# Side chains at the interface of a minibinder and 5-hydroxyisourate hydrolase

The target is a bacterial 5-hydroxyisourate hydrolase: MAGRLTTHVLDTVHGTPASGVAVTLCDQDGNEIASGTTNADGRLDGPILDGDTFLPGRYTLEFGAGDYFRRVGLDLPEPAFLDVVVIAFGIADASSHYHVPLLISPYSYSTYRGS

The starting design is a 94-residue minibinder: GPIPDDPYLKKVPAKLNGKPVEAVLAYVYDEDGKVKIKEATVLLDKNYKLEIKGKEPIDATGKKKIKLTATATIYKLKTKAPTVETMDVEFDLQ

Folding the sequences together gives this model.
Amino acid sequence: MAGRLTTHVLDTVHGTPASGVAVTLCDQDGNEIASGTTNADGRLDGPILDGDTFLPGRYTLEFGAGDYFRRVGLDLPEPAFLDVVVIAFGIADASSHYHVPLLISPYSYSTYRGS
Amino acid sequence: GPIPDDPYLKKVPAKLNGKPVEAVLAYVYDEDGKVKIKEATVLLDKNYKLEIKGKEPIDATGKKKIKLTATATIYKLKTKAPTVETMDVEFDLQ
């Protein structure tokens, strides 16, 4: 099976998936390759990157956490401490699934490579 | 079966230094099917705490309760730098 890049965003303050989070994938030079918005389950409706464009390299994922938390009712400073969460990562194996969960709160996040 | 290492959240009753609260636990399944708690968050009166458990998730497989001493980082949503406190934590996993 060809490799793909997926994500899953969860709101640890409210104990729910984080729906409506803007997600942007950029290449090493900062060019946007793909974007999406998380659905009701805190996921994108498919991989953010797959097929012929899923290649080894260095990338960043950007998540609009500050906008999300304000939209769901938190009164955060301007700008928010975690306004855009940026994860720089590498893809070494274009035949592997790279799953990048993101657990967010206003002042902390956790990420790791899932399967 | 479930996607390994994909997290899910569950609200559970908890105690911080004996005081009842509600915690949001982030669970993961490892590749052996064990249930691990990756992190916990407690929302207190418009503030919340982030509990950091060492460098490894807590094995919760088959457990009904977990008791530990944790270092918590406490944030207020606008007004103060965070504080760090050591506290006794109990999760009721039912």

The site on the target spans several strands and their neighboring loops. The strands present nonpolar L10, P101 and L103 alongside polar H8, H99, S105, S108 and S110. The loops contribute T12, V13, H14, R43, D75, P106, Y107 and the tail from Y112 to S115.

All structures and binding outcomes here come from computational prediction, and none is measured. Each mutant is compared with the parent sequence, the best design up to that point.

## V28K/L43F

Binder V28, in strand 2, grazes target Y112, and binder L43, in strand 3, grazes target V13. Relative to the parent sequence, V28K/L43F probably binds far worse. No reliable pose emerges, so contacts cannot tell us whether the charge, the larger ring or both are responsible.

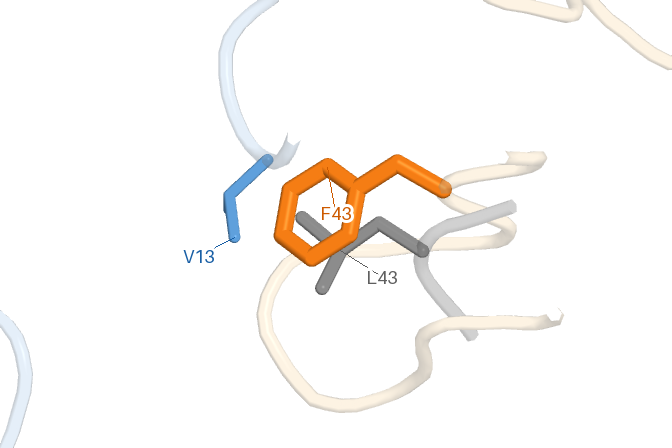
L43F beside target V13, with the old side chain gray, the new one orange and target residues blue. In every panel, a dashed line is a polar contact in that particular model; some don't hold up in repeat predictions, and the text doesn't count them.

## E39I

Binder E39, in strand 3, rests against target L103 and hydrogen-bonds to target S110. Modelling E39I suggests essentially unchanged binding, and the parent sequence stays. Isoleucine keeps the L103 contact without the hydrogen bond, so nonpolar packing may compensate for that bond.

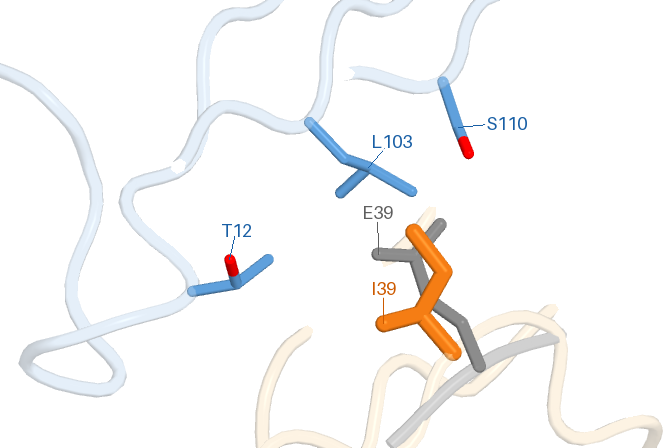
E39I with target T12, L103 and S110.

## L50N

Binder L50, in strand 4, has no lasting contact with the target. Bearing L50N, the binder is predicted to bind more strongly, and this becomes the parent sequence. Asparagine makes no lasting contact either, but binder K11 now lies against target H14, and binder Y48 against target V13. The benefit is presumably indirect.

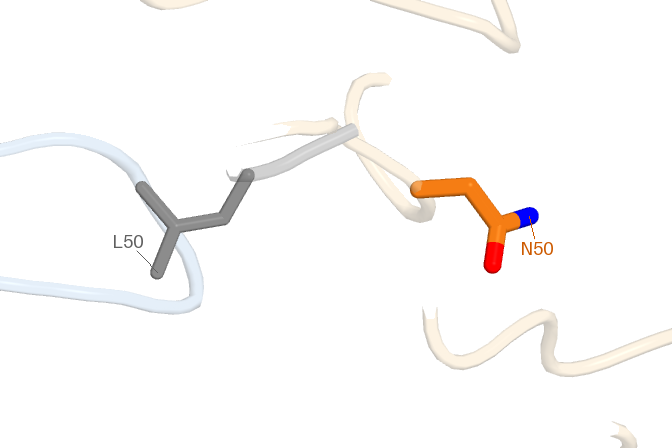
L50N, with the old binder laid onto the new pose and no target residue close enough to draw.

## T41I

Binder T41, in strand 3, lightly touches target T12. The computed effect of T41I is about neutral, and it is not kept. Isoleucine sits more firmly on T12, but binder L9 loses target T16, so gains and losses may cancel.

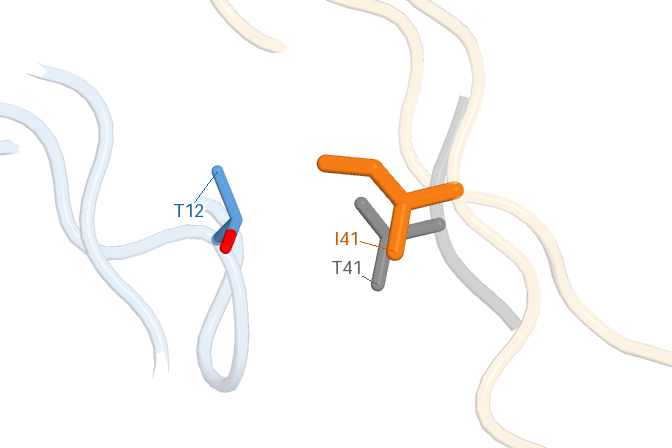
T41I beside target T12.

## D5N/K49L

Binder loop residue D5 hydrogen-bonds to target S115 and, through its backbone, to target Y112. Binder K49, in strand 4, leans on target Y107. With D5N/K49L, predicted affinity improves, and both substitutions are carried forward.

N5 keeps the backbone bond and meets target G114, while L49 settles against target V13. Binder L77 also gains a backbone hydrogen bond to target Y107. Leucine against valine is a plausible hydrophobic gain, but neither substitution can be credited alone.

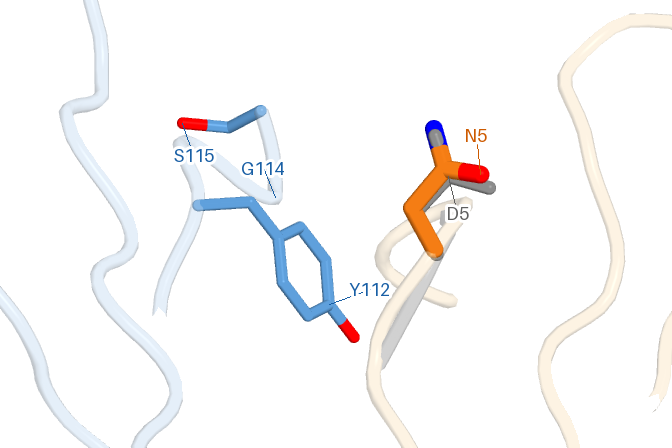
D5N with target Y112, G114 and S115.

## T79W

Binder loop residue T79 just brushes target Y107. In the prediction, T79W appears to impair binding severely, and it is dropped. Tryptophan finds no steady partner. Binder L77 loses target P106 and its bond to Y107, and binder K78 no longer packs against target D75. The bulky ring probably disturbs this loop.

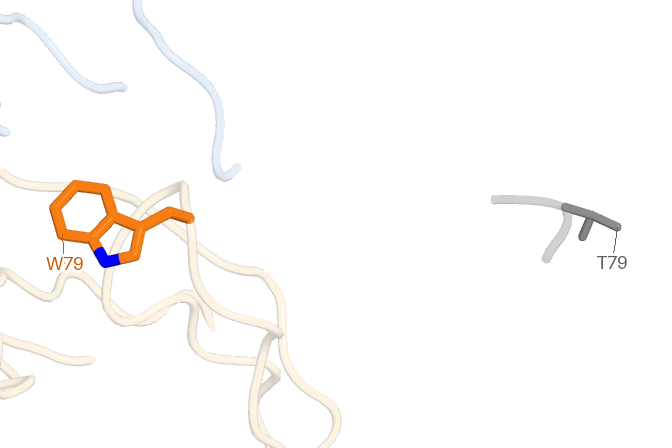
T79W, with the old binder laid onto the new pose and no target residue within drawing range.

## Y8N/L9R

In binder strand 1, Y8 grazes target L10, while L9 nestles among target L10, T12, G15 and T16. Relative to the parent sequence, Y8N/L9R is expected to bind far worse, and no dependable pose results. Arginine may put a charge where leucine's nonpolar packing is needed, though losing the tyrosine could also matter.

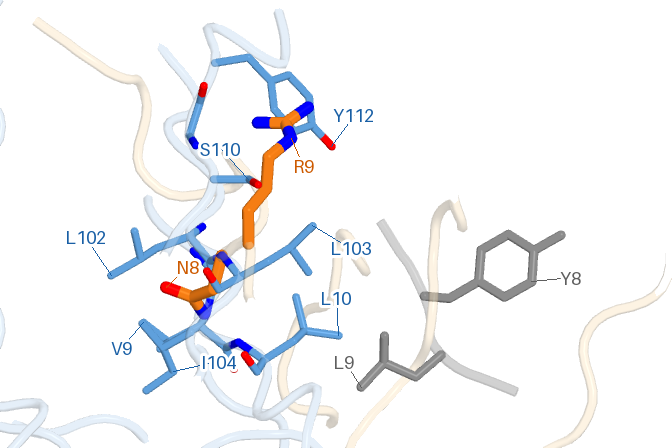
Y8N/L9R laid onto the earlier design's pose, with target residues including H8, L10, L103 and Y112.

## V24S

Binder V24, in strand 2, covers target T12 and G15. Modelling V24S suggests much poorer binding, so valine stays. Serine scarcely reaches either residue. Binder L49 also loses target V13, and binder E51 loses its hydrogen bonds to target S105 and S108. A small polar group apparently cannot supply the packing that seats this face.

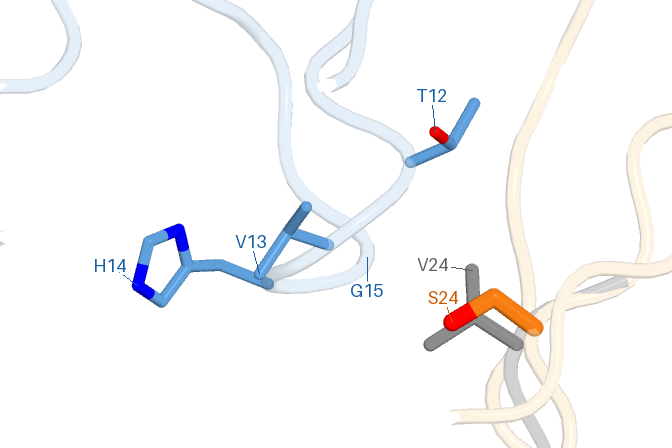
V24S with target T12, V13, H14 and G15.

## D6E/K76M

Binder loop residue D6 hydrogen-bonds to target H8 and H99, packs against H99 and forms a salt bridge with target R43. Binder K76, in strand 5, skims target Y107. Bearing D6E/K76M, the binder is predicted to bind far less strongly, and the pair is discarded.

E6 keeps the polar bonds but loses the packing, and M76 has no steady partner. The pose shifts, separating binder L9 from target T12 and binder L49 from target V13. Glutamate's extra methylene may push the binder out of register, although its effect is not isolated.

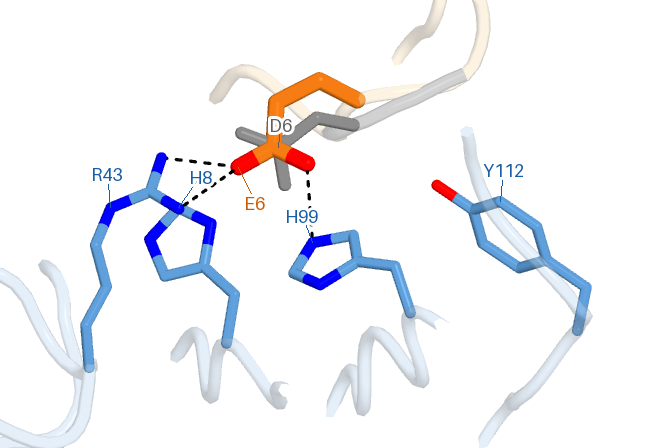
D6E with target H8, R43, H99 and Y112.

## K38I

Binder K38, in strand 3, lies against target Y112. The computed effect of K38I is unfavorable, so lysine remains. Isoleucine still touches Y112, but binder L49 loses target V13 and binder E51 loses both serine partners. The long, flexible lysine may meet the ring without unsettling the rest of the interface.

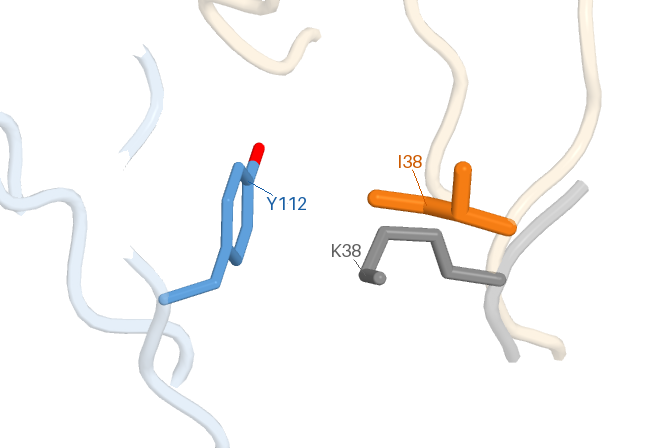
K38I beside target Y112.

## V24Y/E51H

Binder V24 contacts target T12 and G15, and binder E51, in strand 4, hydrogen-bonds to target S105 and S108. With V24Y/E51H, predicted affinity worsens, and neither substitution is kept.

Y24 trades target T12 for H14, and binder K11 loses its bond to the H14 backbone. H51 touches target S108 but makes neither hydrogen bond. Crowding at position 24, lost bonds at 51 or both could account for the decline.

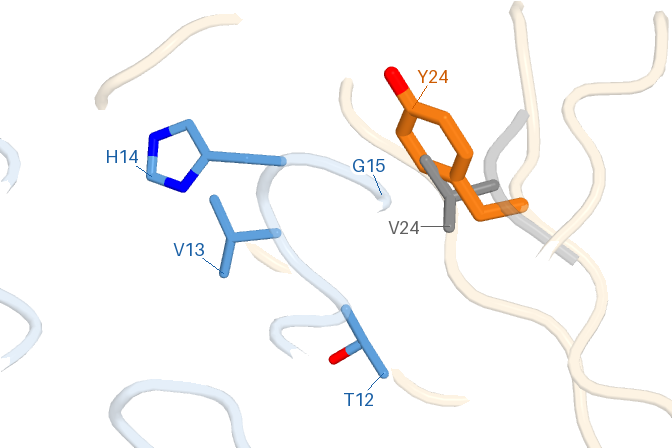
V24Y with target T12, V13, H14 and G15.

## K11Y/E39L

Binder K11, in strand 1, hydrogen-bonds to the backbone of target H14, while binder E39 engages target L103 and S110. K11Y/E39L appears to impair modelled binding greatly, and the parent sequence stands.

Y11 keeps the bond and adds packing against target H14 and G15. L39 contacts target T12 and L103 but cannot bond to S110. Since E39I gives up that same bond at no evident cost, the contacts do not explain so large a drop.

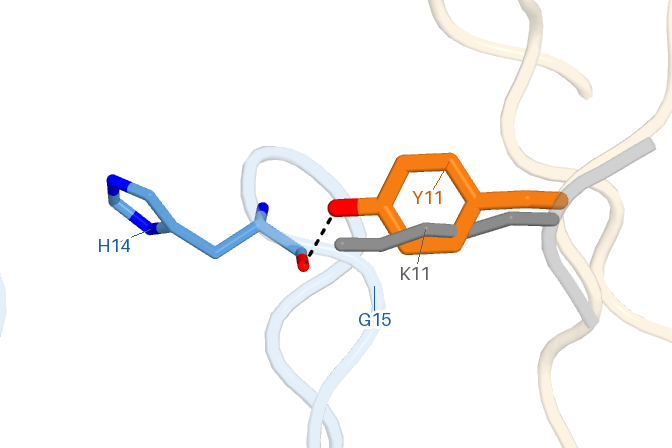
K11Y with target H14 and G15.

## V28L

Binder V28 makes only glancing contact with target Y112. Relative to the parent sequence, V28L is predicted to bind about the same, and it is not adopted. Leucine reaches the ring more fully, and binder K38 gains target L103, but this extra packing seems to add little.

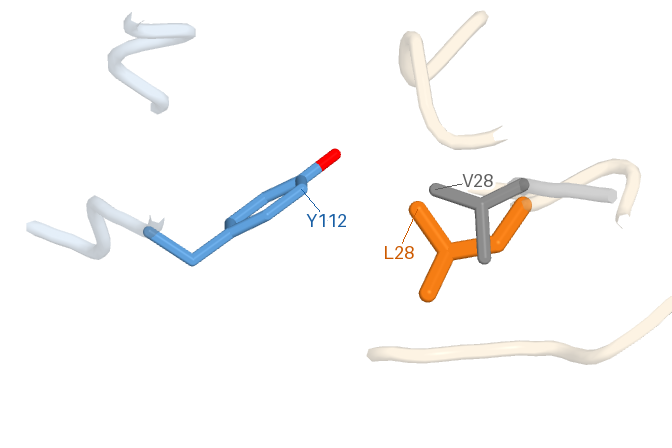
V28L beside target Y112.

## K80G

Binder K80, in strand 6, has no persistent partner on the target. Modelling K80G suggests much better binding, and this mutant becomes the parent sequence. G80 forms a backbone hydrogen bond to target Y107. Binder L77 gains target L76, and binder P4 gains a backbone bond to target S115. Lacking a side chain, glycine probably lets the main chain approach more closely or adopt angles that lysine disfavors.

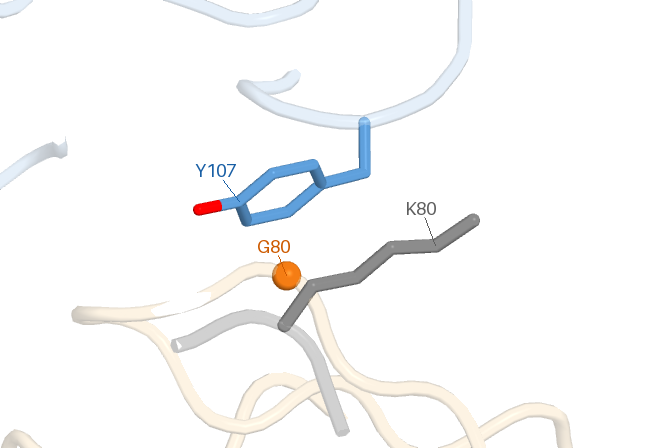
K80G beside target Y107.

## E39R/L49F

Binder E39 meets target L103 and S110, and binder L49 sits against target V13 and P106. Bearing E39R/L49F, the binder is expected to bind less strongly, so both are set aside.

R39 switches to target T12 and a hydrogen bond with S108. F49 leaves V13 and lies along target S105, P106 and Y107. Binder P7 loses target Y112 and binder L9 loses target T12, suggesting that one or both larger side chains displace existing packing.

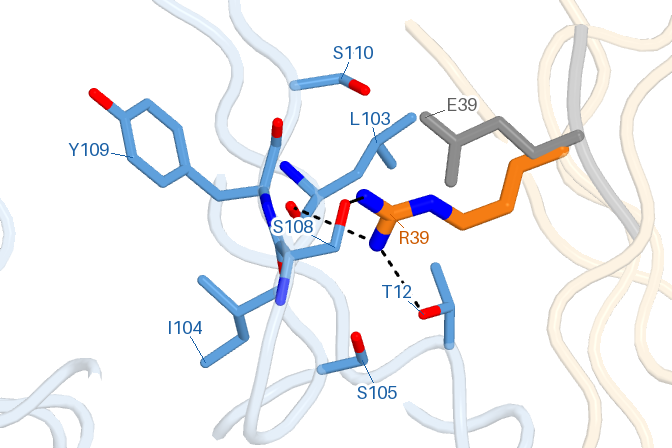
E39R with target residues including T12, L103, S108 and S110.

## E39L/Y75V

Binder E39 contacts target L103 and S110, and binder Y75, in strand 5, rests on target Y107. The computed effect of E39L/Y75V is strongly unfavorable, and the pair is not retained.

L39 again touches target T12 and L103, V75 has no lasting contact, and binder P4, P7 and L9 each lose an interaction. Losing the packing between tyrosines is a plausible cause. However, both mutants containing E39L fare badly, so leucine may share the responsibility.

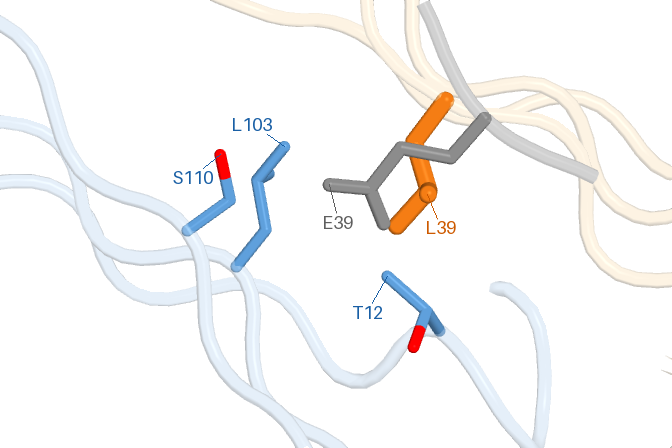
E39L with target T12, L103 and S110.

## The resulting design

The best design carries D5N/K49L/L50N/K80G. It is predicted to bind far better than the start, with a confidently modelled interface.

Its sequence is: GPIPNDPYLKKVPAKLNGKPVEAVLAYVYDEDGKVKIKEATVLLDKNYLNEIKGKEPIDATGKKKIKLTATATIYKLKTGAPTVETMDVEFDLQ

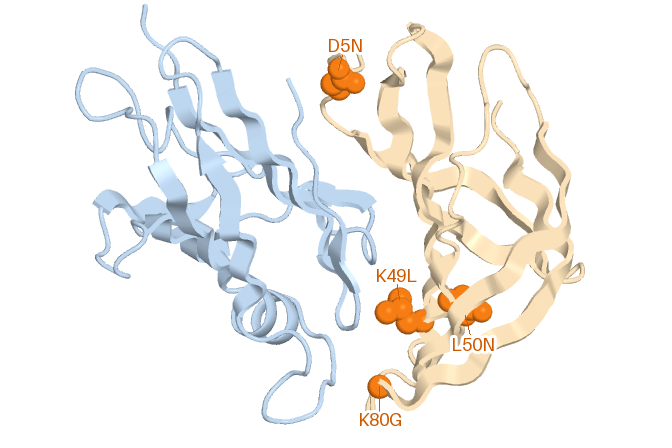
The final complex, with the target pale blue, the binder pale orange and the side chains that differ from the start as orange spheres.

## What this target wants from a binder

The predictions favor a short acidic side chain at binder position 6, facing target H8, R43 and H99, next to compact nonpolar packing. Binder P7 covers target L10, P101, L103 and Y112, while binder L9 and V24 meet target T12 and G15. The evidence is most direct at position 24, where serine alone is very costly.

Along the binder strands, the favored design places K38 against target Y112, L49 against target V13 and P106, and E51 within bonding reach of target S105 and S108. Binder position 39 accepts glutamate or isoleucine over target L103. Leucine and arginine there appear only in unfavorable pairs.

Around target Y107, the predictions favor the binder's aromatic Y75 and backbone hydrogen bonds from L77 and G80, with binder K78 pairing with target D75. Glycine at 80 and asparagine at 50 each help as single substitutions, although neither replaces a residue in steady contact with the target.

The models disfavor tryptophan at binder position 79, isoleucine at 38 and serine at 24. Less certainly, because the substitutions come in pairs, they disfavor positive charge at 9 or 28, a longer acid at 6, aromatic rings at 11, 24, 43 or 49, and loss of the ring at 75. Extra nonpolar bulk at 28 or 41 brings no predicted gain.